The surface this nanobody covers on HslO, an Hsp33 family chaperone from Lactobacillales, is made of helices, strands and loops, with nonpolar side chains lying among acidic ones. All structures and all changes in binding described here are computed, and no measurement has confirmed them.

Target sequence, possibly a single domain: ILEKMPVQFKCDCSKEKFATALIAVGIDELNAMIDEDQGAEAVCQFCNNKYHYSEEELIELRDEAIRNTKQK

Starting nanobody: QVQLVESGGGSVQAGGSLRLSCAASGKPASDYNFGWFRQAPGKEREGVAALISGLGFDYYADSVKGRFTVSLDNAKNTVYLQMNSLKPEDTALYYCAAEPLDNGGMLRPRRYDYWGQGTQVTVSA

Co-folded model of the target and the binder:
């Protein structure tokens, strides 16, 4: 069975793009998401693809956000 | 300044569905991120779902994922919360809130600048 590929109008969302957006949200919000939800589900507003971030993945994103603020 | 009015609350039995509306006025809804929050008696206000136009995704608390869906109708300048498979623990006063696109408040109510008055949802066993 051939996998259906979107034509050139496809949504360009990805788990990595939303991860970058989550890092940009900031350390305080990521900590709240880790503490309150222990995971997150982002749903693309254009194609409705769902991307799940485990607690470990959110912690990694938070740590990346911390590294971005400590760069000296 | 945007004004928000919630509607669509009511009483329903467990397993039922309701759709809440948050009518925005004064400014286009597309200029804001929106959050749905709820507060049960004796409990703190908690975030339920967020429509984050500034980042291009919707976000859900784990307690409601798979059951609730947030959406925006630009033509009606209205945000919706579709609530399916309702449980008695979903009983609460539900609020719609808005923030500027770059604010990133997600499900933290203190980050939201504009609030509606709330609409009651009651789910009986």
């Amino acid at each position: 069975i051939l996998e259906k590929m979107p034509v050139q109008f496809k949504c360009d969302c990805s788990k990595e793009k939303f991860a970058t957006a989550l890092i940009a949200v900031g350390i305080d919000e990521l900590n709240a998401m880790i503490d309150e939800d222990q995971g997150a589900e982002a749903v693309c507003q254009f194609c409705n693809n769902k991307y799940h971030y485990s607690e470990e993945e959110l912690i990694e994103l938070r740590d990346e956000a911390i590294r971005n603020t400590k760069q000296k | 300044q945007v004004q928000l009015v919630e509607s669509g609350g009511g009483s329903v039995q467990a397993g039922g569905s309701l759709r809440l509306s948050c009518a925005a006025s004064g400014k286009p809804a597309s200029d804001y991120n929106f959050g749905w929050f709820r507060q049960a008696p004796g409990k703190e206000r908690e975030g339920v779902a967020a429509l984050i136009s500034g980042l291009g995704f919707d976000y859900y608390a784990d307690s409601v994922k798979g059951r609730f869906t947030v959406s925006l109708d630009n033509a009606k300048n209205t945000v919706y919360l579709q609530m399916n498979s309702l449980k008695p623990e979903d009983t609460a006063l539900y609020y719609c809130a808005a923030e500027p696109l770059d604010n990133g408040g997600m499900l933290r109510p203190r980050r939201y600048d504009y609030w509606g008055q709330g609409t009651q949802v009651t789910v009986s066993a």

Residues are numbered sequentially along each chain, without an antibody numbering scheme. Each step makes one or more swaps in the binder's parent sequence, the best design so far. The first parent has no reliably modelled position on the target.

What's the likely effect of p.Gly56Leu + p.Gly104Asp, at CDR2 and CDR3 glycines with no known contacts? Likely a loss in binding. The variant cannot be placed reliably either, so contacts offer no explanation, and neither swap can be blamed alone.

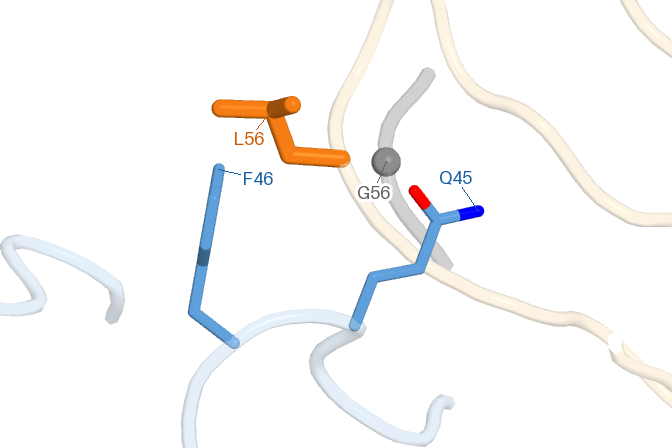
The p.Gly56Leu swap near target Gln45 and Phe46, with the old side chain gray, the new one orange and target residues blue. Here and below, any dashes link polar atoms that lie close in one sampled model; the discussion ignores those that don't recur across predictions.

Would p.Phe57Gln, at a CDR2 residue with no established partner, tighten or loosen the predicted grip? Loosen it. The binder's position stays uncertain, though giving up a hydrophobic ring for a polar amide may be the cost.

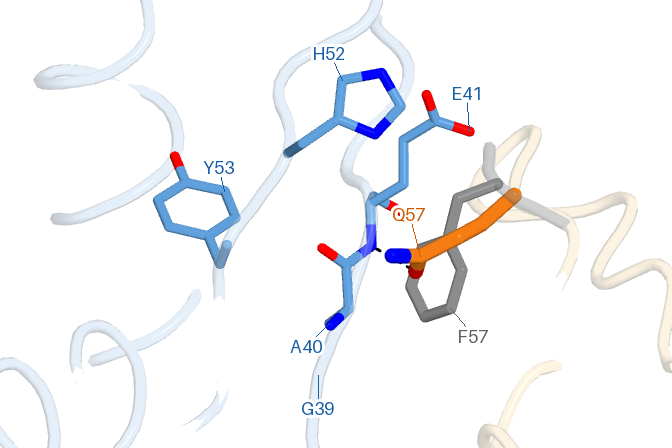
The p.Phe57Gln swap near target Ala40, Glu41 and His52, with the old binder laid onto the new pose.

Does p.Met106Tyr, at a CDR3 methionine whose contacts are unknown, reduce predicted binding? No, it increases it, and the swap enters the parent sequence. The binder now has a credible pose, with Tyr106 resting against target Leu22 and Val25. A broad, rigid ring probably covers these nonpolar helix residues better than methionine does.

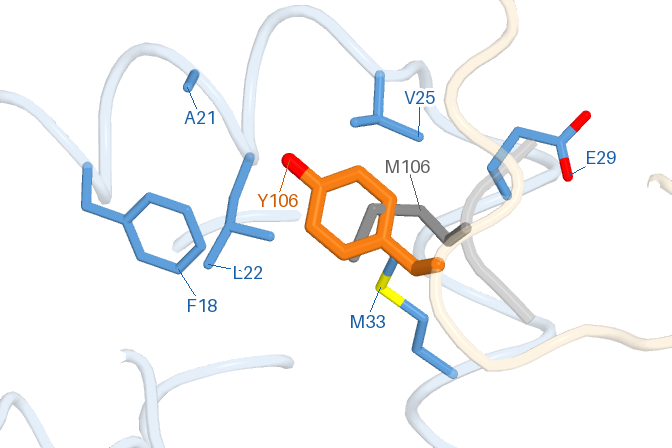
The p.Met106Tyr swap near target Leu22, Val25 and Met33.

Can I make p.Phe57Trp and expect to keep binding, when Phe57 now lies against target Phe18, Ala42 and Cys44, with a backbone hydrogen bond to Gln45? No, predicted binding drops sharply, and the pose becomes uncertain. Tryptophan is also hydrophobic, so its larger ring is the likely problem.

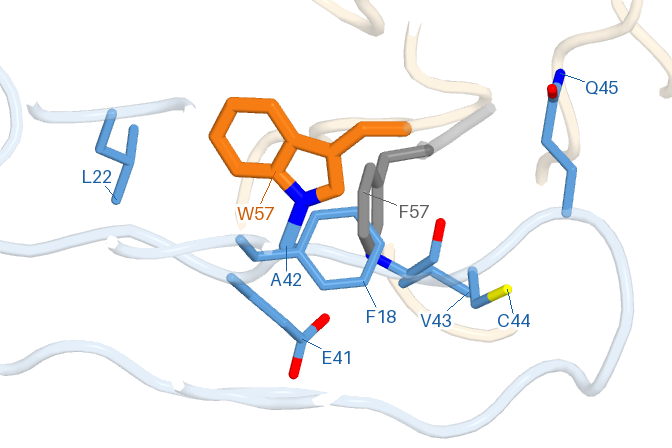
The p.Phe57Trp swap near target Phe18, Ala42 and Cys44.

What's the likely effect of p.Arg111Leu, where the CDR3 arginine makes no consistent contact? Likely no real change, and the parent stays. Leucine only grazes target Glu29, so this position seems to contribute little in this parent.

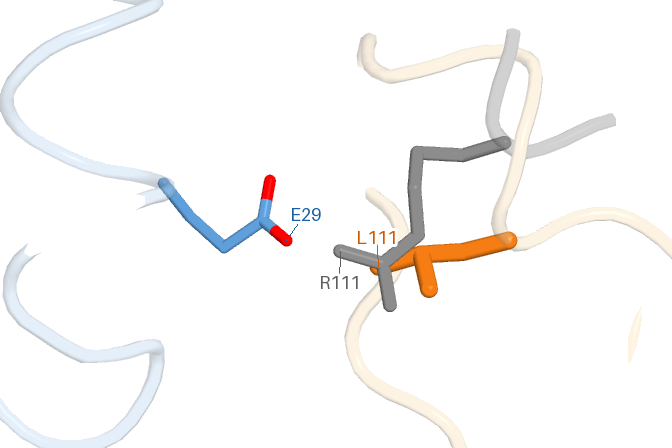
The p.Arg111Leu swap near target Glu29.

Would p.Phe57Met, replacing the ring that meets target Phe18, Ala42 and Cys44, tighten or loosen the modelled grip? Tighten it, and the swap is kept. Met57 gives up Cys44 but retains Phe18, Ala42 and the backbone bond to Gln45. Binder Leu55 also gains contact with target Ala21, and binder Lys65 with target His52. A flexible hydrophobic chain may let the neighboring residues settle closer.

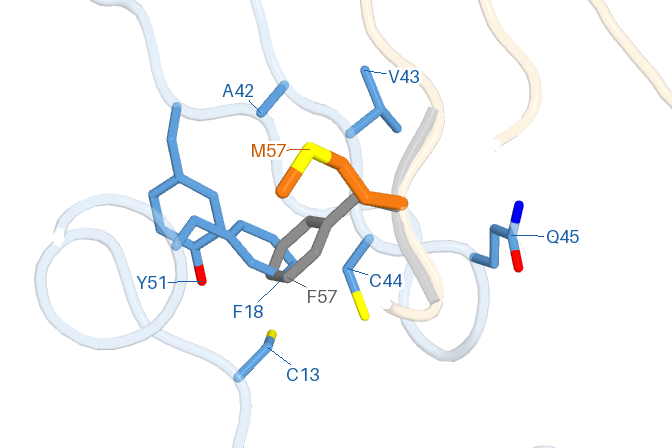
The p.Phe57Met swap near target Phe18, Ala42 and Gln45.

Does p.Met57Ser, at the residue now nestled against target Phe18 and Ala42, reduce predicted binding? Yes, greatly, and no dependable pose remains. Serine is probably too short and polar to cover that patch.

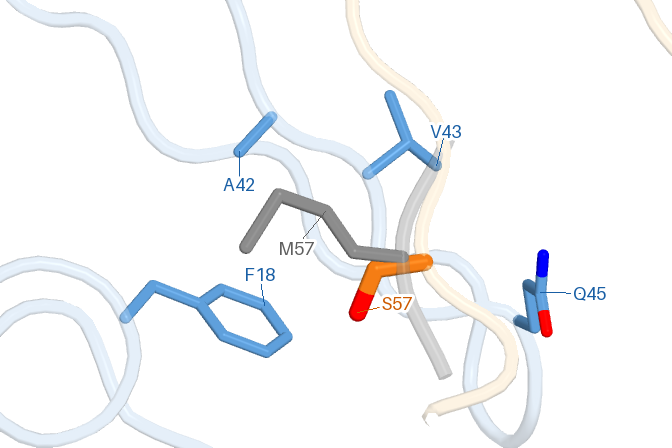
The p.Met57Ser variant laid onto the parent's pose, near target Phe18 and Ala42.

Can I make p.Asp58Asn + p.Leu107Thr and expect to keep binding? In CDR2, Asp58 pairs backbones with target Val43 and both touches and hydrogen-bonds to Gln45, while CDR3's Leu107 has no regular partner. No, binding likely falls a long way, and the binder loses its defined position. A disturbed bond to Gln45 could be responsible, but the two swaps cannot be separated.

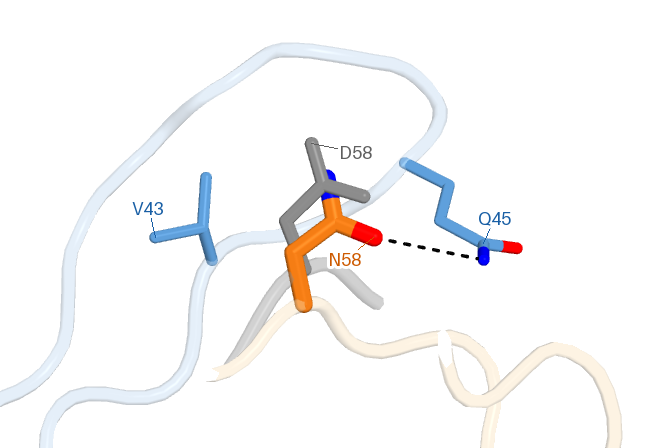
The p.Asp58Asn swap near target Val43 and Gln45.

What's the likely effect of p.Tyr59Asn, where the CDR2 tyrosine lies across target Leu22, Ala40 and Ala42? Likely a large loss in binding, with no trustworthy pose. Asparagine presumably cannot span the nonpolar surface between helix and strand.

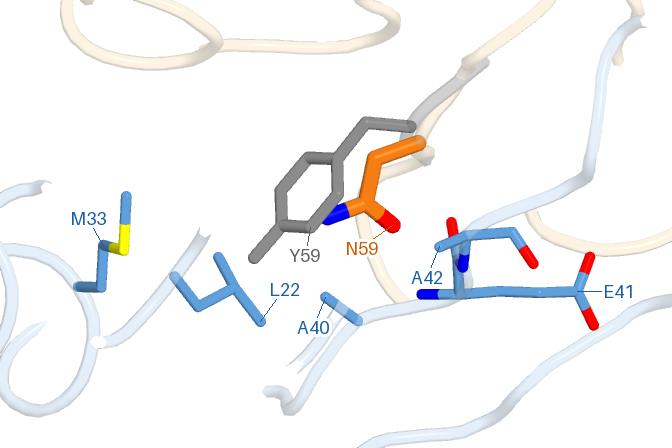
The p.Tyr59Asn variant laid onto the parent's pose, near target Leu22, Ala40 and Ala42.

Would p.Tyr106Asp + p.Arg108His tighten or loosen the predicted grip? Tyr106 covers target Leu22, Val25 and Met33, while CDR3's Arg108 touches Ala32 and Glu29, forming a salt bridge with the latter. The pair loosens it greatly and leaves the pose unresolved. Putting an acid on a hydrophobic patch and removing a positive charge beside a glutamate could each do harm.

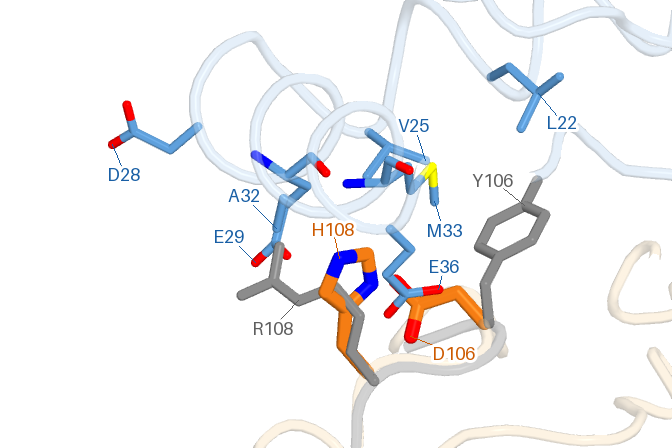
The p.Tyr106Asp + p.Arg108His variant laid onto the parent's pose, near target Leu22, Val25, Glu29 and Met33.

Does p.Asp58Tyr, at the aspartate bonded to target Val43 and Gln45, reduce predicted binding? Yes, by a wide margin, and the binder can no longer be placed with confidence. Tyrosine has the same backbone, so the likely trouble is its bulk or the loss of the carboxylate.

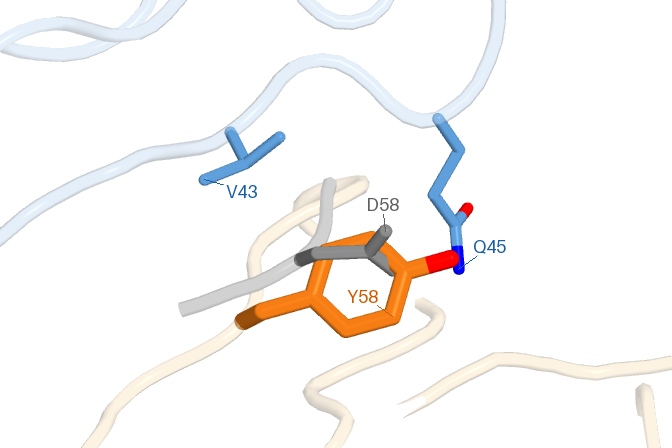
The p.Asp58Tyr swap near target Val43 and Gln45.

Can I make p.Tyr59His + p.Tyr106Asn and expect to keep binding, when Tyr59 meets target Leu22, Ala40 and Ala42, and Tyr106 meets Leu22, Val25 and Met33? No, predicted binding drops steeply, with no settled pose. Both replacements are smaller and more polar and probably leave the area around Leu22 exposed, though their separate shares are unknown.

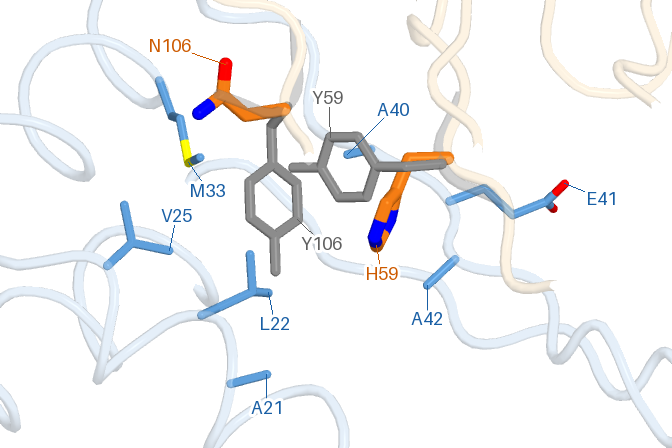
The p.Tyr59His + p.Tyr106Asn variant laid onto the parent's pose, near target Leu22, Val25 and Ala42.

What's the likely effect of p.Tyr59Gly, which removes the ring from target Leu22, Ala40 and Ala42? Likely a severe loss in binding, and the placement becomes unreliable. Together with the asparagine result, this suggests that the position needs a large side chain.

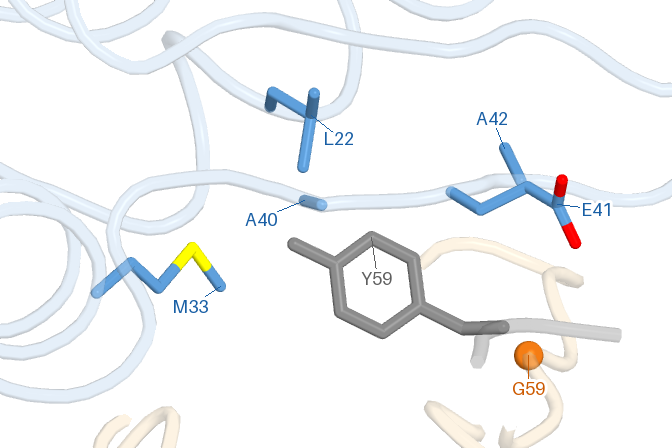
The p.Tyr59Gly swap near target Leu22, Ala40 and Ala42.

Would p.Arg108Tyr, at the arginine that touches target Ala32 and forms a salt bridge with Glu29, tighten or loosen the modelled grip? Loosen it considerably, leaving no clear pose. A neutral ring probably cannot replace a long, positive side chain on this acidic helix.

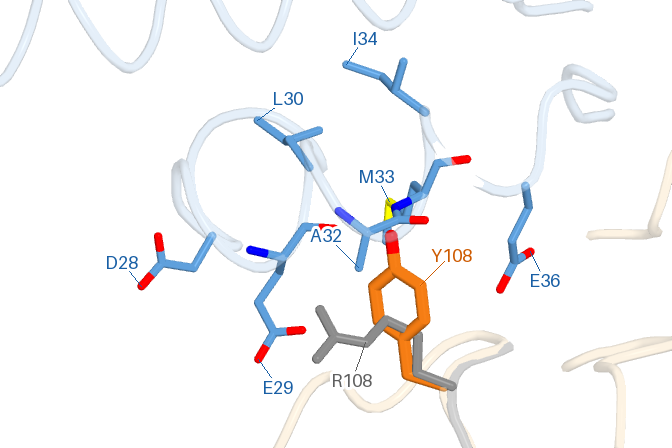
The p.Arg108Tyr variant laid onto the parent's pose, near target Glu29, Ala32 and Glu36.

Does p.Gly104Leu + p.Arg111His reduce predicted binding, given that Gly104 just brushes target Val25 and Arg111, in this parent, forms a salt bridge with Glu29? No, it increases it greatly, and both swaps are carried forward. Leu104 has no consistent contact, and His111 hydrogen-bonds to Glu29. Target Asp37 gains a hydrogen bond and packing from binder Tyr59, plus a backbone pairing with binder Asp62. Meanwhile, binder Leu55 leaves target Ala21, binder Asp58 stops packing against target Gln45, and binder Asp62 loses its bond to the backbone of target Ala40. The gain may come from this reseating, and neither swap can be credited alone.

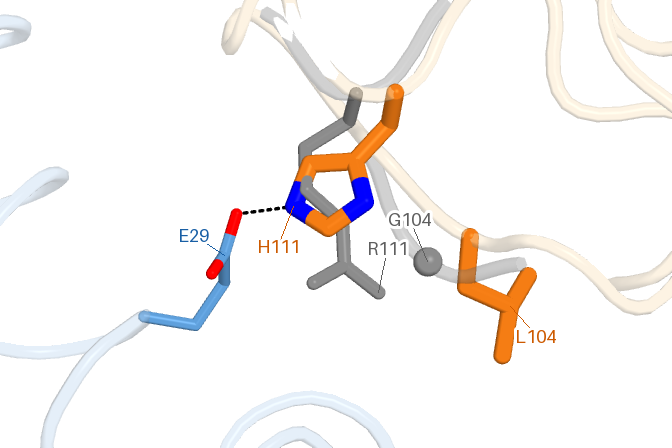
The p.Gly104Leu + p.Arg111His swaps, with target Glu29.

Can I make p.Ile52Val and expect to keep binding, when this CDR2 isoleucine only skims target Gln45? No, predicted binding drops heavily. Valine skims Gln45 too, while binder Leu107 loses its contact with target Asp37. These contacts hardly explain so large a loss, though Ile52 may support the binder's loops from within.

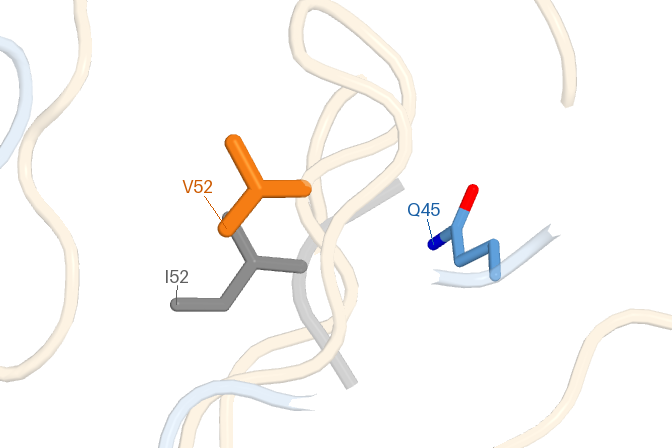
The p.Ile52Val swap near target Gln45.

The best design overall carries p.Phe57Met + p.Gly104Leu + p.Met106Tyr + p.Arg111His. It has a confidently modelled interface and is predicted to bind far better than the starting nanobody.

Final sequence: QVQLVESGGGSVQAGGSLRLSCAASGKPASDYNFGWFRQAPGKEREGVAALISGLGMDYYADSVKGRFTVSLDNAKNTVYLQMNSLKPEDTALYYCAAEPLDNLGYLRPRHYDYWGQGTQVTVSA

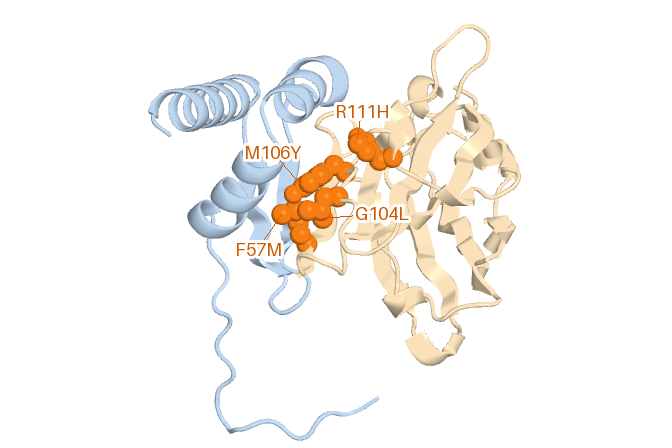
The final complex, with the target pale blue, the binder pale orange and side chains that differ from the start as orange spheres.

So what does this target want from a binder? The predictions favor backbone pairing along its exposed strand and adjoining loops: binder Gly56, Asp58 and Tyr60 pair with target Gln45, Val43 and Glu41 respectively, and binder Asp62 with target Asp37 and Gly39. Binder Lys65 adds contact with target Glu41 and His52.

They also favor well-fitted cover for the nonpolar patches. Binder position 57 does best with a medium-sized, flexible hydrophobic chain against target Phe18 and Ala42. Position 106 suits tyrosine over target Leu22, Val25 and Met33, and position 59 suits tyrosine against target Ala40, with a hydrogen bond to Asp37.

The acidic helix appears to want positive charges and hydrogen-bonding partners. In the final model, binder Arg108 forms salt bridges with target Glu36 and Asp37, while binder Arg110 and His111 engage target Glu29.

The predictions argue against tryptophan or polar residues at binder position 57, tyrosine at 58 or 108, and small replacements for Tyr59. The same probably holds for small polar residues at 106, although these appear only in paired swaps. Ile52 is best left unshortened, even though it hardly meets the target.